# A nanobody against an Actinomycetes pyridine nucleotide-disulfide oxidoreductase

Target sequence, possibly a single domain of the enzyme: MMIDEALVRELLEAPRDDTALILLEGRAQVVERAALDSDRYRGAAVVLSRGDLVDRLGTPTPSPEDLTRLAATLRDTVAKLGA

Starting nanobody (VHH): QVQLVESGGGLVQAGGSLRLSCAASGRLAYNYALGWYRQAPGKQRELVAAITNEGLTYYGDFVKGRFTISRGNAKNTVYLQMNSLSVEDTAVYYCAAIKVIDILFGDGPDSPNTYWGQGTQVTVSS

Structure prediction before any mutation:
Amino acid sequence: MMIDEALVRELLEAPRDDTALILLEGRAQVVERAALDSDRYRGAAVVLSRGDLVDRLGTPTPSPEDLTRLAATLRDTVAKLGA
Amino acid sequence: QVQLVESGGGLVQAGGSLRLSCAASGRLAYNYALGWYRQAPGKQRELVAAITNEGLTYYGDFVKGRFTISRGNAKNTVYLQMNSLSVEDTAVYYCAAIKVIDILFGDGPDSPNTYWGQGTQVTVSS
């Protein structure tokens, strides 16, 4: 699954700051911190947490235009990863 | 709380290779990576490479395949293999512990959340 606006919105709408956007087997997912300790997510790489993202944005509710720009930036940056 | 100790710097001729090591002590949060920034005289610190606990890697654009970051067996040590060095690679190389989001957005050097080693000098002679 590619990083898109829906995935970023899912992260921002999560109830906990330690919810994470992760990469696993070439797919991006939003996963609760506690679930990351399970065998299901063995090998997942944490890209960022909800808390880190909100701190950077200054708000949990960016405008739709800002959300689009953010998703594009994350998609481009993650595409450069060498995992 | 996290201490970082670099080693492996020195003088090398252009076209040569060096391997840097960094040992981290203390616990690193799940949203952090270990890596290397460098600073040449009169320049800002720039990302060289970083690696997450699970092996996801980031490289600065100038690296162009010449450098490789890896983790040691204990996961608290990272290595930077630097090949095909040129005089433009001369700099102080700093081990760093950086939040992944700060790598993604290019804010590592300016972030108060980044932990720094003392640096090791790499000098490439022509």

The site centred on a largely hydrophobic target strand, A45 to S49. Nearby helices supplied charged residues (D52, D55, R56) and an uncharged surface (L70, T73, L74, T77). In the starting nanobody, CDR3 lay against the strand and these helices, with K99 forming a salt bridge to target D52 and D107 to target R56. CDR1 placed Y30 against target R33 and V46, while CDR2 met the target's C-terminal tail, L81 to A83. Numbering is sequential along each chain and follows no antibody scheme.

All structures and outcomes here were computed, and none was measured in an assay. Each trial altered the running best, initially the starting nanobody, and was compared with it.

## CDR3 at the helices and CDR2 at the tail

In trial 1, with I101->T/F105->W, the predicted affinity of the binder for the target fell. Binder I101 had rested against target L48, D52, L53 and R56, and F105 against target R56, L70, T73 and L74. The variant could not be placed reliably. Threonine offers less hydrophobic surface and tryptophan needs more room, so either could have been responsible. Neither was kept.

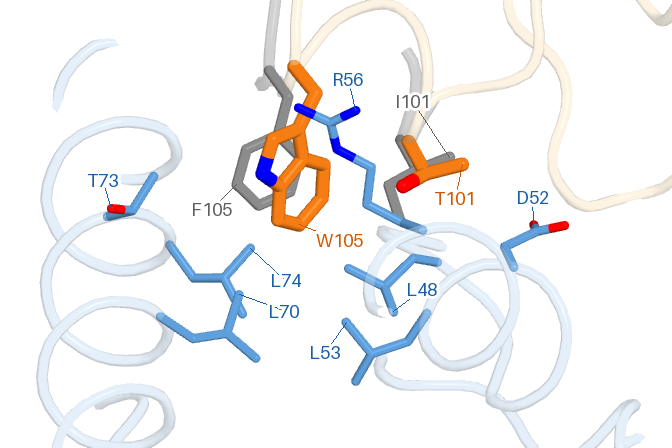
Binder I101->T/F105->W beside target L48, D52, R56, L70 and L74, with old side chains in gray, new ones in orange and target residues in blue. Only one of the repeated predictions is pictured each time, with dashes for its possible hydrogen bonds; the text goes by what most predictions agree on, which may be fewer bonds.

With L56->A, in trial 2, the design was predicted to rank above the running best as a binder. The leucine had contacted target L23, A45, L81 and A83, whereas alanine only grazed A45, and the backbone hydrogen bond from binder T57 to target G82 disappeared. Elsewhere, binder Y30 gained packing against target D18 and L36, and binder D102 formed a salt bridge with target R56. Less bulk in CDR2 may have let the other loops settle more favorably. A56 was carried forward.

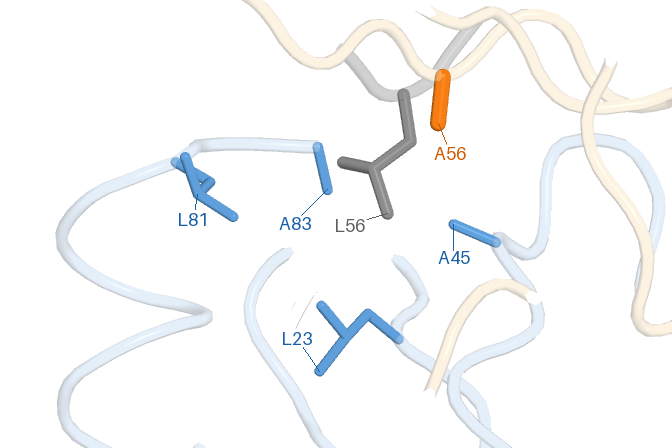
Binder L56->A with target L23, A45, L81 and A83.

## The CDR1 patch and the central strand

Against the target, the Y30->N/I101->V variant of trial 3 was predicted to perform far worse than the running best. Binder Y30 had spread across target D18, A20, R33, L36 and V46 and hydrogen-bonded to the D18 backbone, while I101 had touched target L48, D52 and R56. No dependable pose emerged. Both substitutions removed nonpolar surface, a plausible cause, and both were discarded.

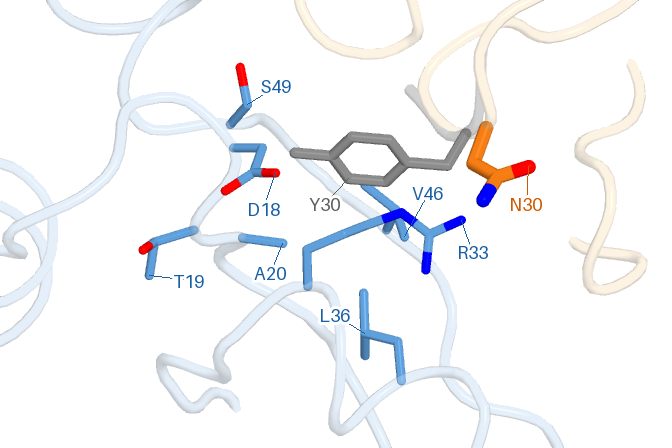
Binder Y30->N, laid onto the earlier design's pose, near target D18, A20, R33, L36 and V46.

Once Y30->L/E54->Y/A56->D/F105->W was introduced in trial 4, the modelled interaction weakened sharply, and the binder's position became uncertain. The substitutions removed the CDR1 ring at position 30, put a ring where E54 had met target A44, added a charge near target A45 and enlarged the side chain facing the helices. Their effects could not be separated, and the running best stood.

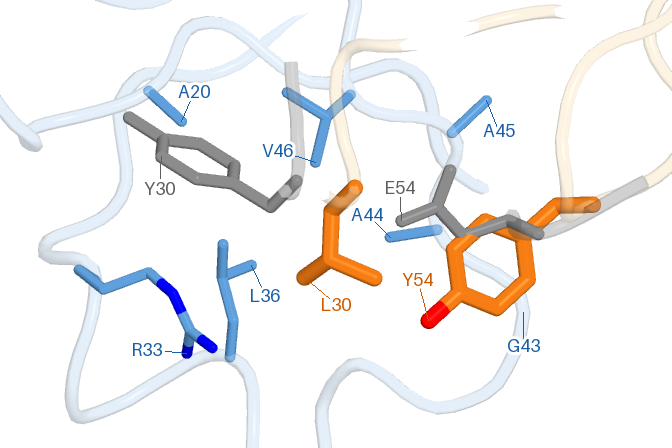
Binder Y30->L/E54->Y with target R33, L36 and G43 to V46.

The takeaway for I101->L, in trial 5, was that predicted binding deteriorated severely. The isoleucine's contacts with target L48, D52 and R56 gave way to no reliable arrangement. Since the two residues match in size and differ in branching, the loop appeared sensitive to shape in this background. I101 stayed.

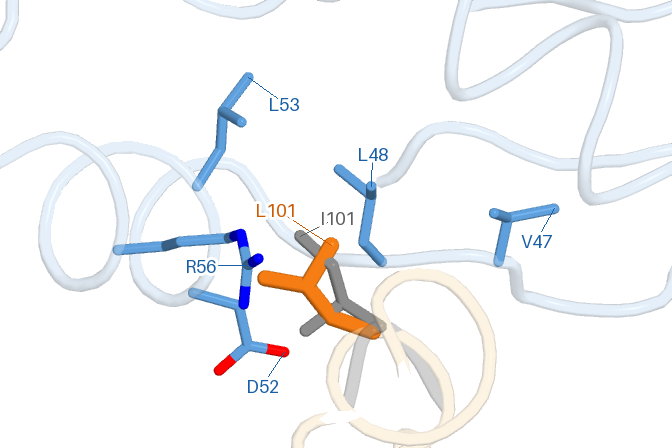
Binder I101->L against target V47, L48, D52, L53 and R56.

Once Y30->M was made in trial 6, the computed interaction with the target was badly undermined, leaving no well-defined complex. Methionine is hydrophobic but flexible, and it lacks both the flat ring and the hydroxyl of tyrosine. Hydrophobicity alone seemed insufficient for the patch around target R33, L36 and V46, and Y30 was retained.

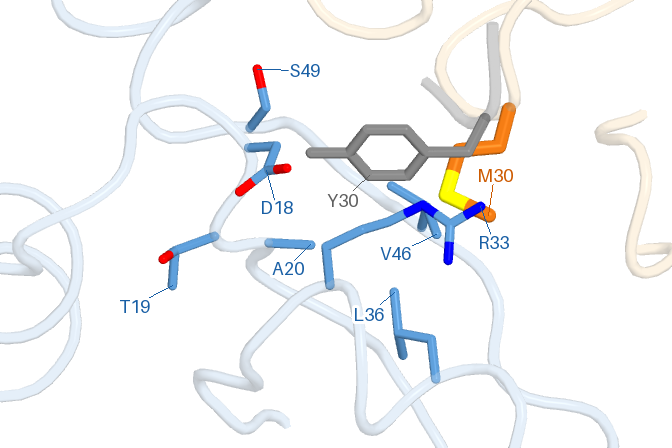
Binder Y30->M among target D18, A20, R33, L36 and V46.

## The surroundings of target V47 and R56

In trial 7, with V100->E/D102->T, the predicted affinity fell steeply. Binder V100 had lain against target V47, and D102 had paired with target R56; the variant's contacts could not be established. A carboxylate beside a hydrophobic strand is costly to desolvate, and threonine cannot form a salt bridge, so both may have contributed. The pair was dropped.

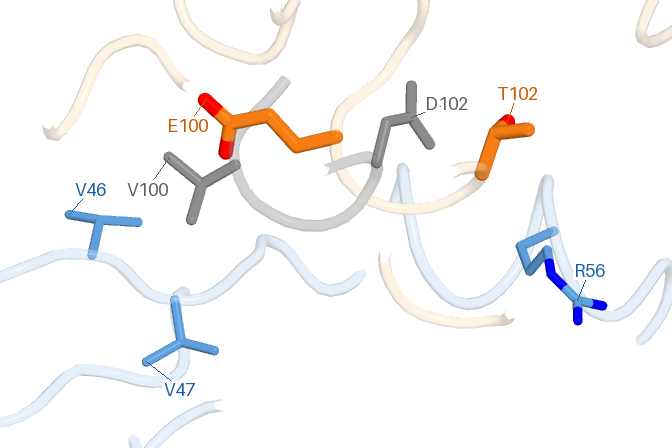
Binder V100->E/D102->T with target V46, V47 and R56.

With D107->Y, in trial 8, the design was expected to rank far below the running best. The substitution removed a carboxylate that had paired with target R56, and no trustworthy pose remained. As nothing else was changed, this suggested that the salt bridge helped to hold CDR3 in place. D107 was kept.

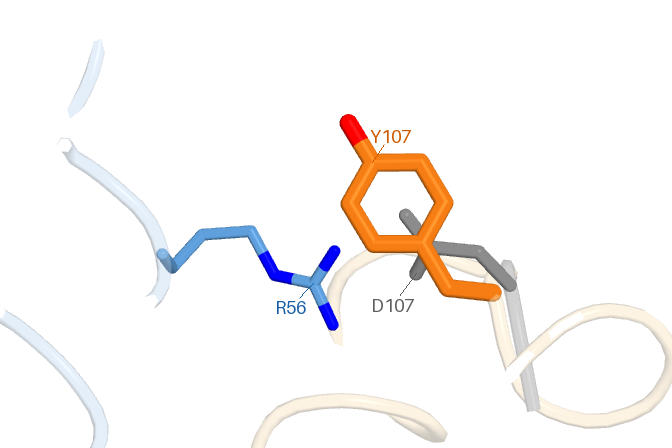
Binder D107->Y next to target R56.

Against the target, the D102->Y variant of trial 9 performed worse than the running best in the prediction. Its salt bridge to target R56 was lost, and the tyrosine found no lasting partner. The binder still docked, with added packing that included I101 on target L53 and L104 on target V47, although Y30 left target L36. D102 stayed, but it appeared less critical than D107.

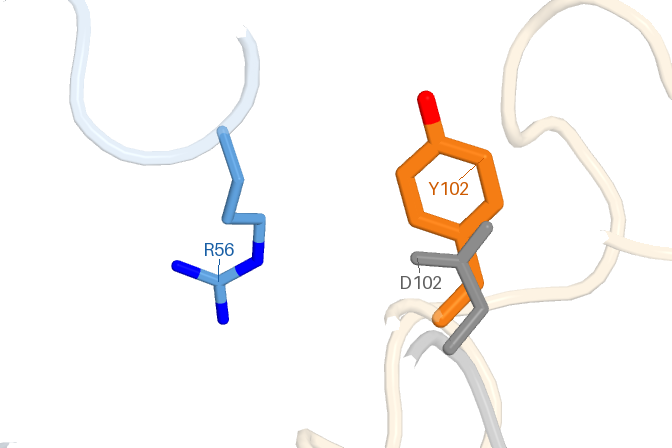
Binder D102->Y next to target R56.

## The flanks of the site and the helical face

Once Y30->L/I103->W was introduced in trial 10, the predicted interaction weakened greatly, and the binder could not be positioned with confidence. Leucine replaced the ring that had covered the patch around target R33, while tryptophan added bulk where I103 had only brushed target L81. The result agreed with a need for a ring at binder position 30, though the tryptophan may also have interfered. Neither was adopted.

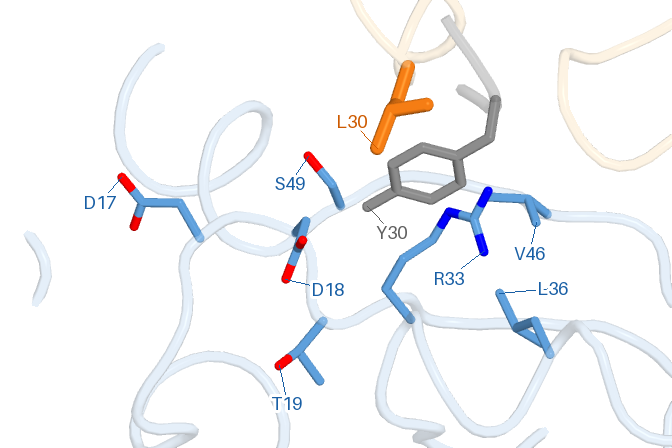
Binder Y30->L near target D18, R33, L36 and V46.

The takeaway for Y58->A/F105->L, in trial 11, was that predicted binding improved greatly. Binder Y58 had leaned on target L81, whereas alanine scarcely reached K80 and L81. Binder L105 kept the contact with target R56 but gave up L70, T73 and L74. Meanwhile, the backbone hydrogen bond between binder T57 and target G82 returned, and another joined the backbones of binder I101 and target V47. Smaller side chains may have allowed the main chains to approach and pair. Both substitutions entered the running best.

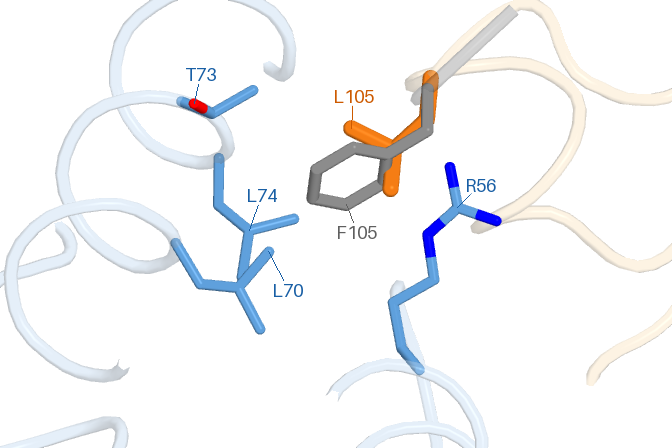
Binder F105->L facing target R56, L70, T73 and L74.

Once the reversal L105->F was made in trial 12, the modelled interaction was undermined. The ring regained target T73 and L74, and binder I101 touched target R56 again, but its backbone hydrogen bond to target V47 was lost. With A58 unchanged, this trial isolated a benefit of leucine, which was retained. Backbone pairing at the strand apparently mattered more than extra packing on the helix.

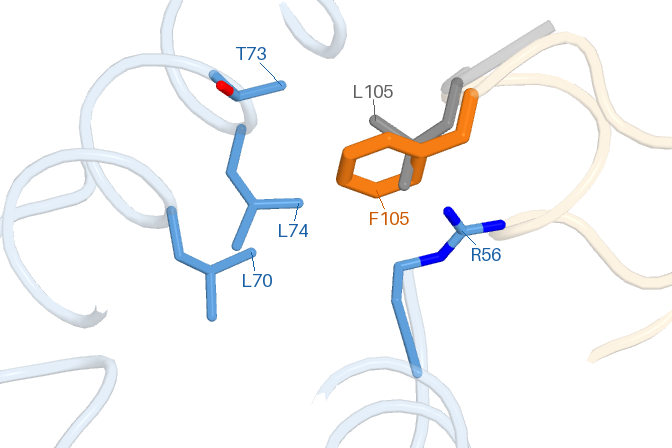
Binder L105->F facing target R56, L70, T73 and L74.

In trial 13, with L105->E, the computed affinity fell sharply. Glutamate still lay against target R56 and even added a salt bridge to it, so the contacts alone did not explain the loss. Binder D102 and D107 already engaged that arginine, and a further acid may have brought more repulsion and desolvation cost than attraction. L105 remained.

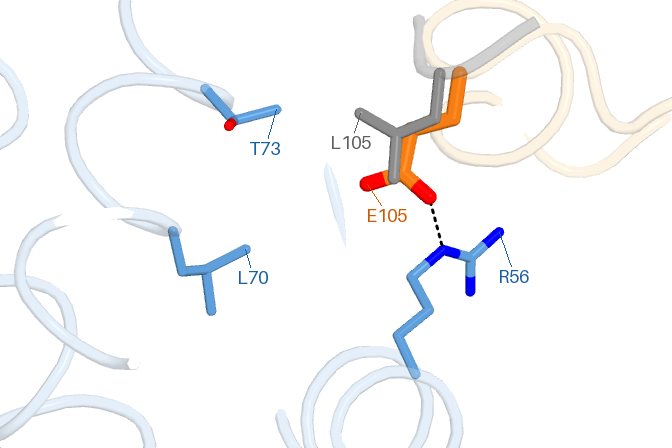
Binder L105->E with target R56, L70 and T73.

## Along the strand and around its edges

With Y30->F/L101 in place of Y30 and I101, written Y30->F/I101->L, the design of trial 14 was predicted to rank above the running best. F30 lost the hydrogen bond to target D18 but preserved the tyrosine's packing, suggesting that the hydroxyl was dispensable. L101 kept the backbone bond to target V47 and reached target R56. Binder L105 gained target L70, while D102 lost its salt bridge.

Both substitutions were carried forward, though neither could be credited alone. I101->L had been very damaging in trial 5, so its effect probably depended on its companions, whether F30 or the A58 and L105 acquired since.

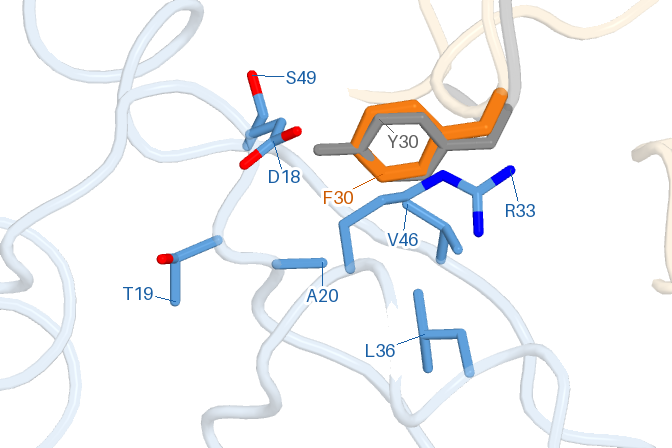
Binder Y30->F among target D18, A20, R33, L36 and V46.

Against the target, the L101->Y/D107->Y variant of trial 15 was predicted to perform far worse than the running best. Y101 held the backbone bond but exchanged target D52 for L74. Y107 lay against target R56 without a salt bridge, and binder L105 lost touch with that arginine. The missing charge echoed trial 8, although bulk at position 101 may have added to the damage. Both were discarded.

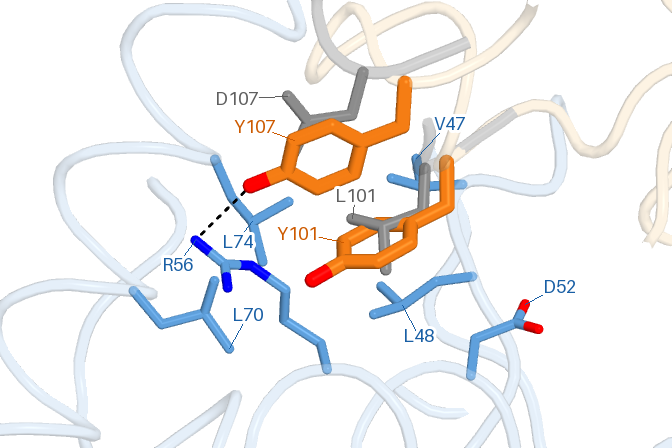
Binder L101->Y/D107->Y with target V47, L48, D52, R56, L70 and L74.

Once F30->W/E54->G/L101->I/D110->N was introduced in trial 16, the computed interaction weakened drastically. W30 kept the ring's contacts and added target S49, while G54 only skimmed target G43 and A44. I101 traded target R56 for L74, and binder position 110 had no stable contact before or after. These modest shifts did not account for so large a loss, and the running best was unchanged.

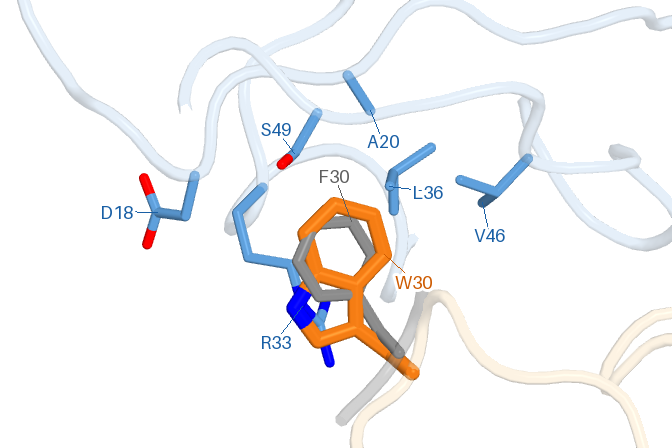
Binder F30->W among target D18, A20, R33, L36, V46 and S49.

The takeaway for L28->I/E54->G/I98->V/N113->S, in trial 17, was that predicted binding improved. Glycine largely gave up the packing of E54 against target A44, and the other positions had no persistent target contact in either form. The contacts offered no explanation, though a change in loop shape or flexibility was possible. All four substitutions were kept, with none singled out as the cause.

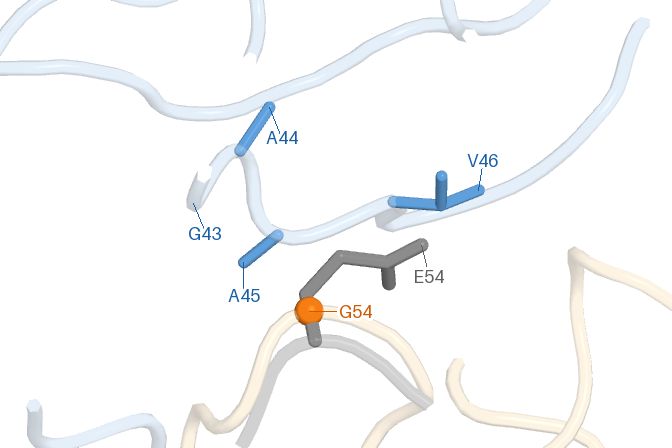
Binder E54->G beside target G43, A44, A45 and V46.

## The whole interface

The design from trial 17 was the best overall, and it was predicted to bind far better than the starting nanobody, with a confidently modelled interface. It carried L28->I/Y30->F/E54->G/L56->A/Y58->A/I98->V/I101->L/F105->L/N113->S.

Final sequence: QVQLVESGGGLVQAGGSLRLSCAASGRIAFNYALGWYRQAPGKQRELVAAITNGGATAYGDFVKGRFTISRGNAKNTVYLQMNSLSVEDTAVYYCAAVKVLDILLGDGPDSPSTYWGQGTQVTVSS

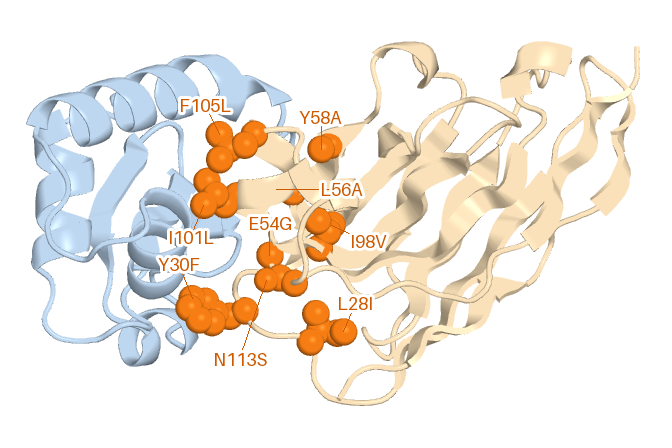
The final complex, with the target in pale blue, the binder in pale orange and side chains that differ from the start as orange spheres.

The predictions favored a binder whose hydrophobic CDR3 paired with the target strand. Binder V100 covered target V47 and L81, L101 bonded to the V47 backbone, and L104 lay against target T77, V78, K80 and L81. Position 101 suited leucine or isoleucine according to its surroundings, and position 105 preferred leucine to phenylalanine. Complementary polar groups framed this core: binder D107 paired with target R56, K99 with target D52 and D55, and N31 hydrogen-bonded to target D52, although N31, K99 and L104 were never varied.

Outside CDR3, the predictions favored phenylalanine or tyrosine at binder position 30 and small CDR2 side chains, most clearly alanine at 56, with the T57 backbone bonded to target G82. They disfavored a nonaromatic residue at 30, tyrosine in place of the acids at 102 and especially 107, and glutamate at 105. Every variant that introduced tryptophan also fared worse, though always alongside other substitutions. At this site, added side-chain contact was a poor guide to predicted binding, and the favored designs left room for the backbones to meet.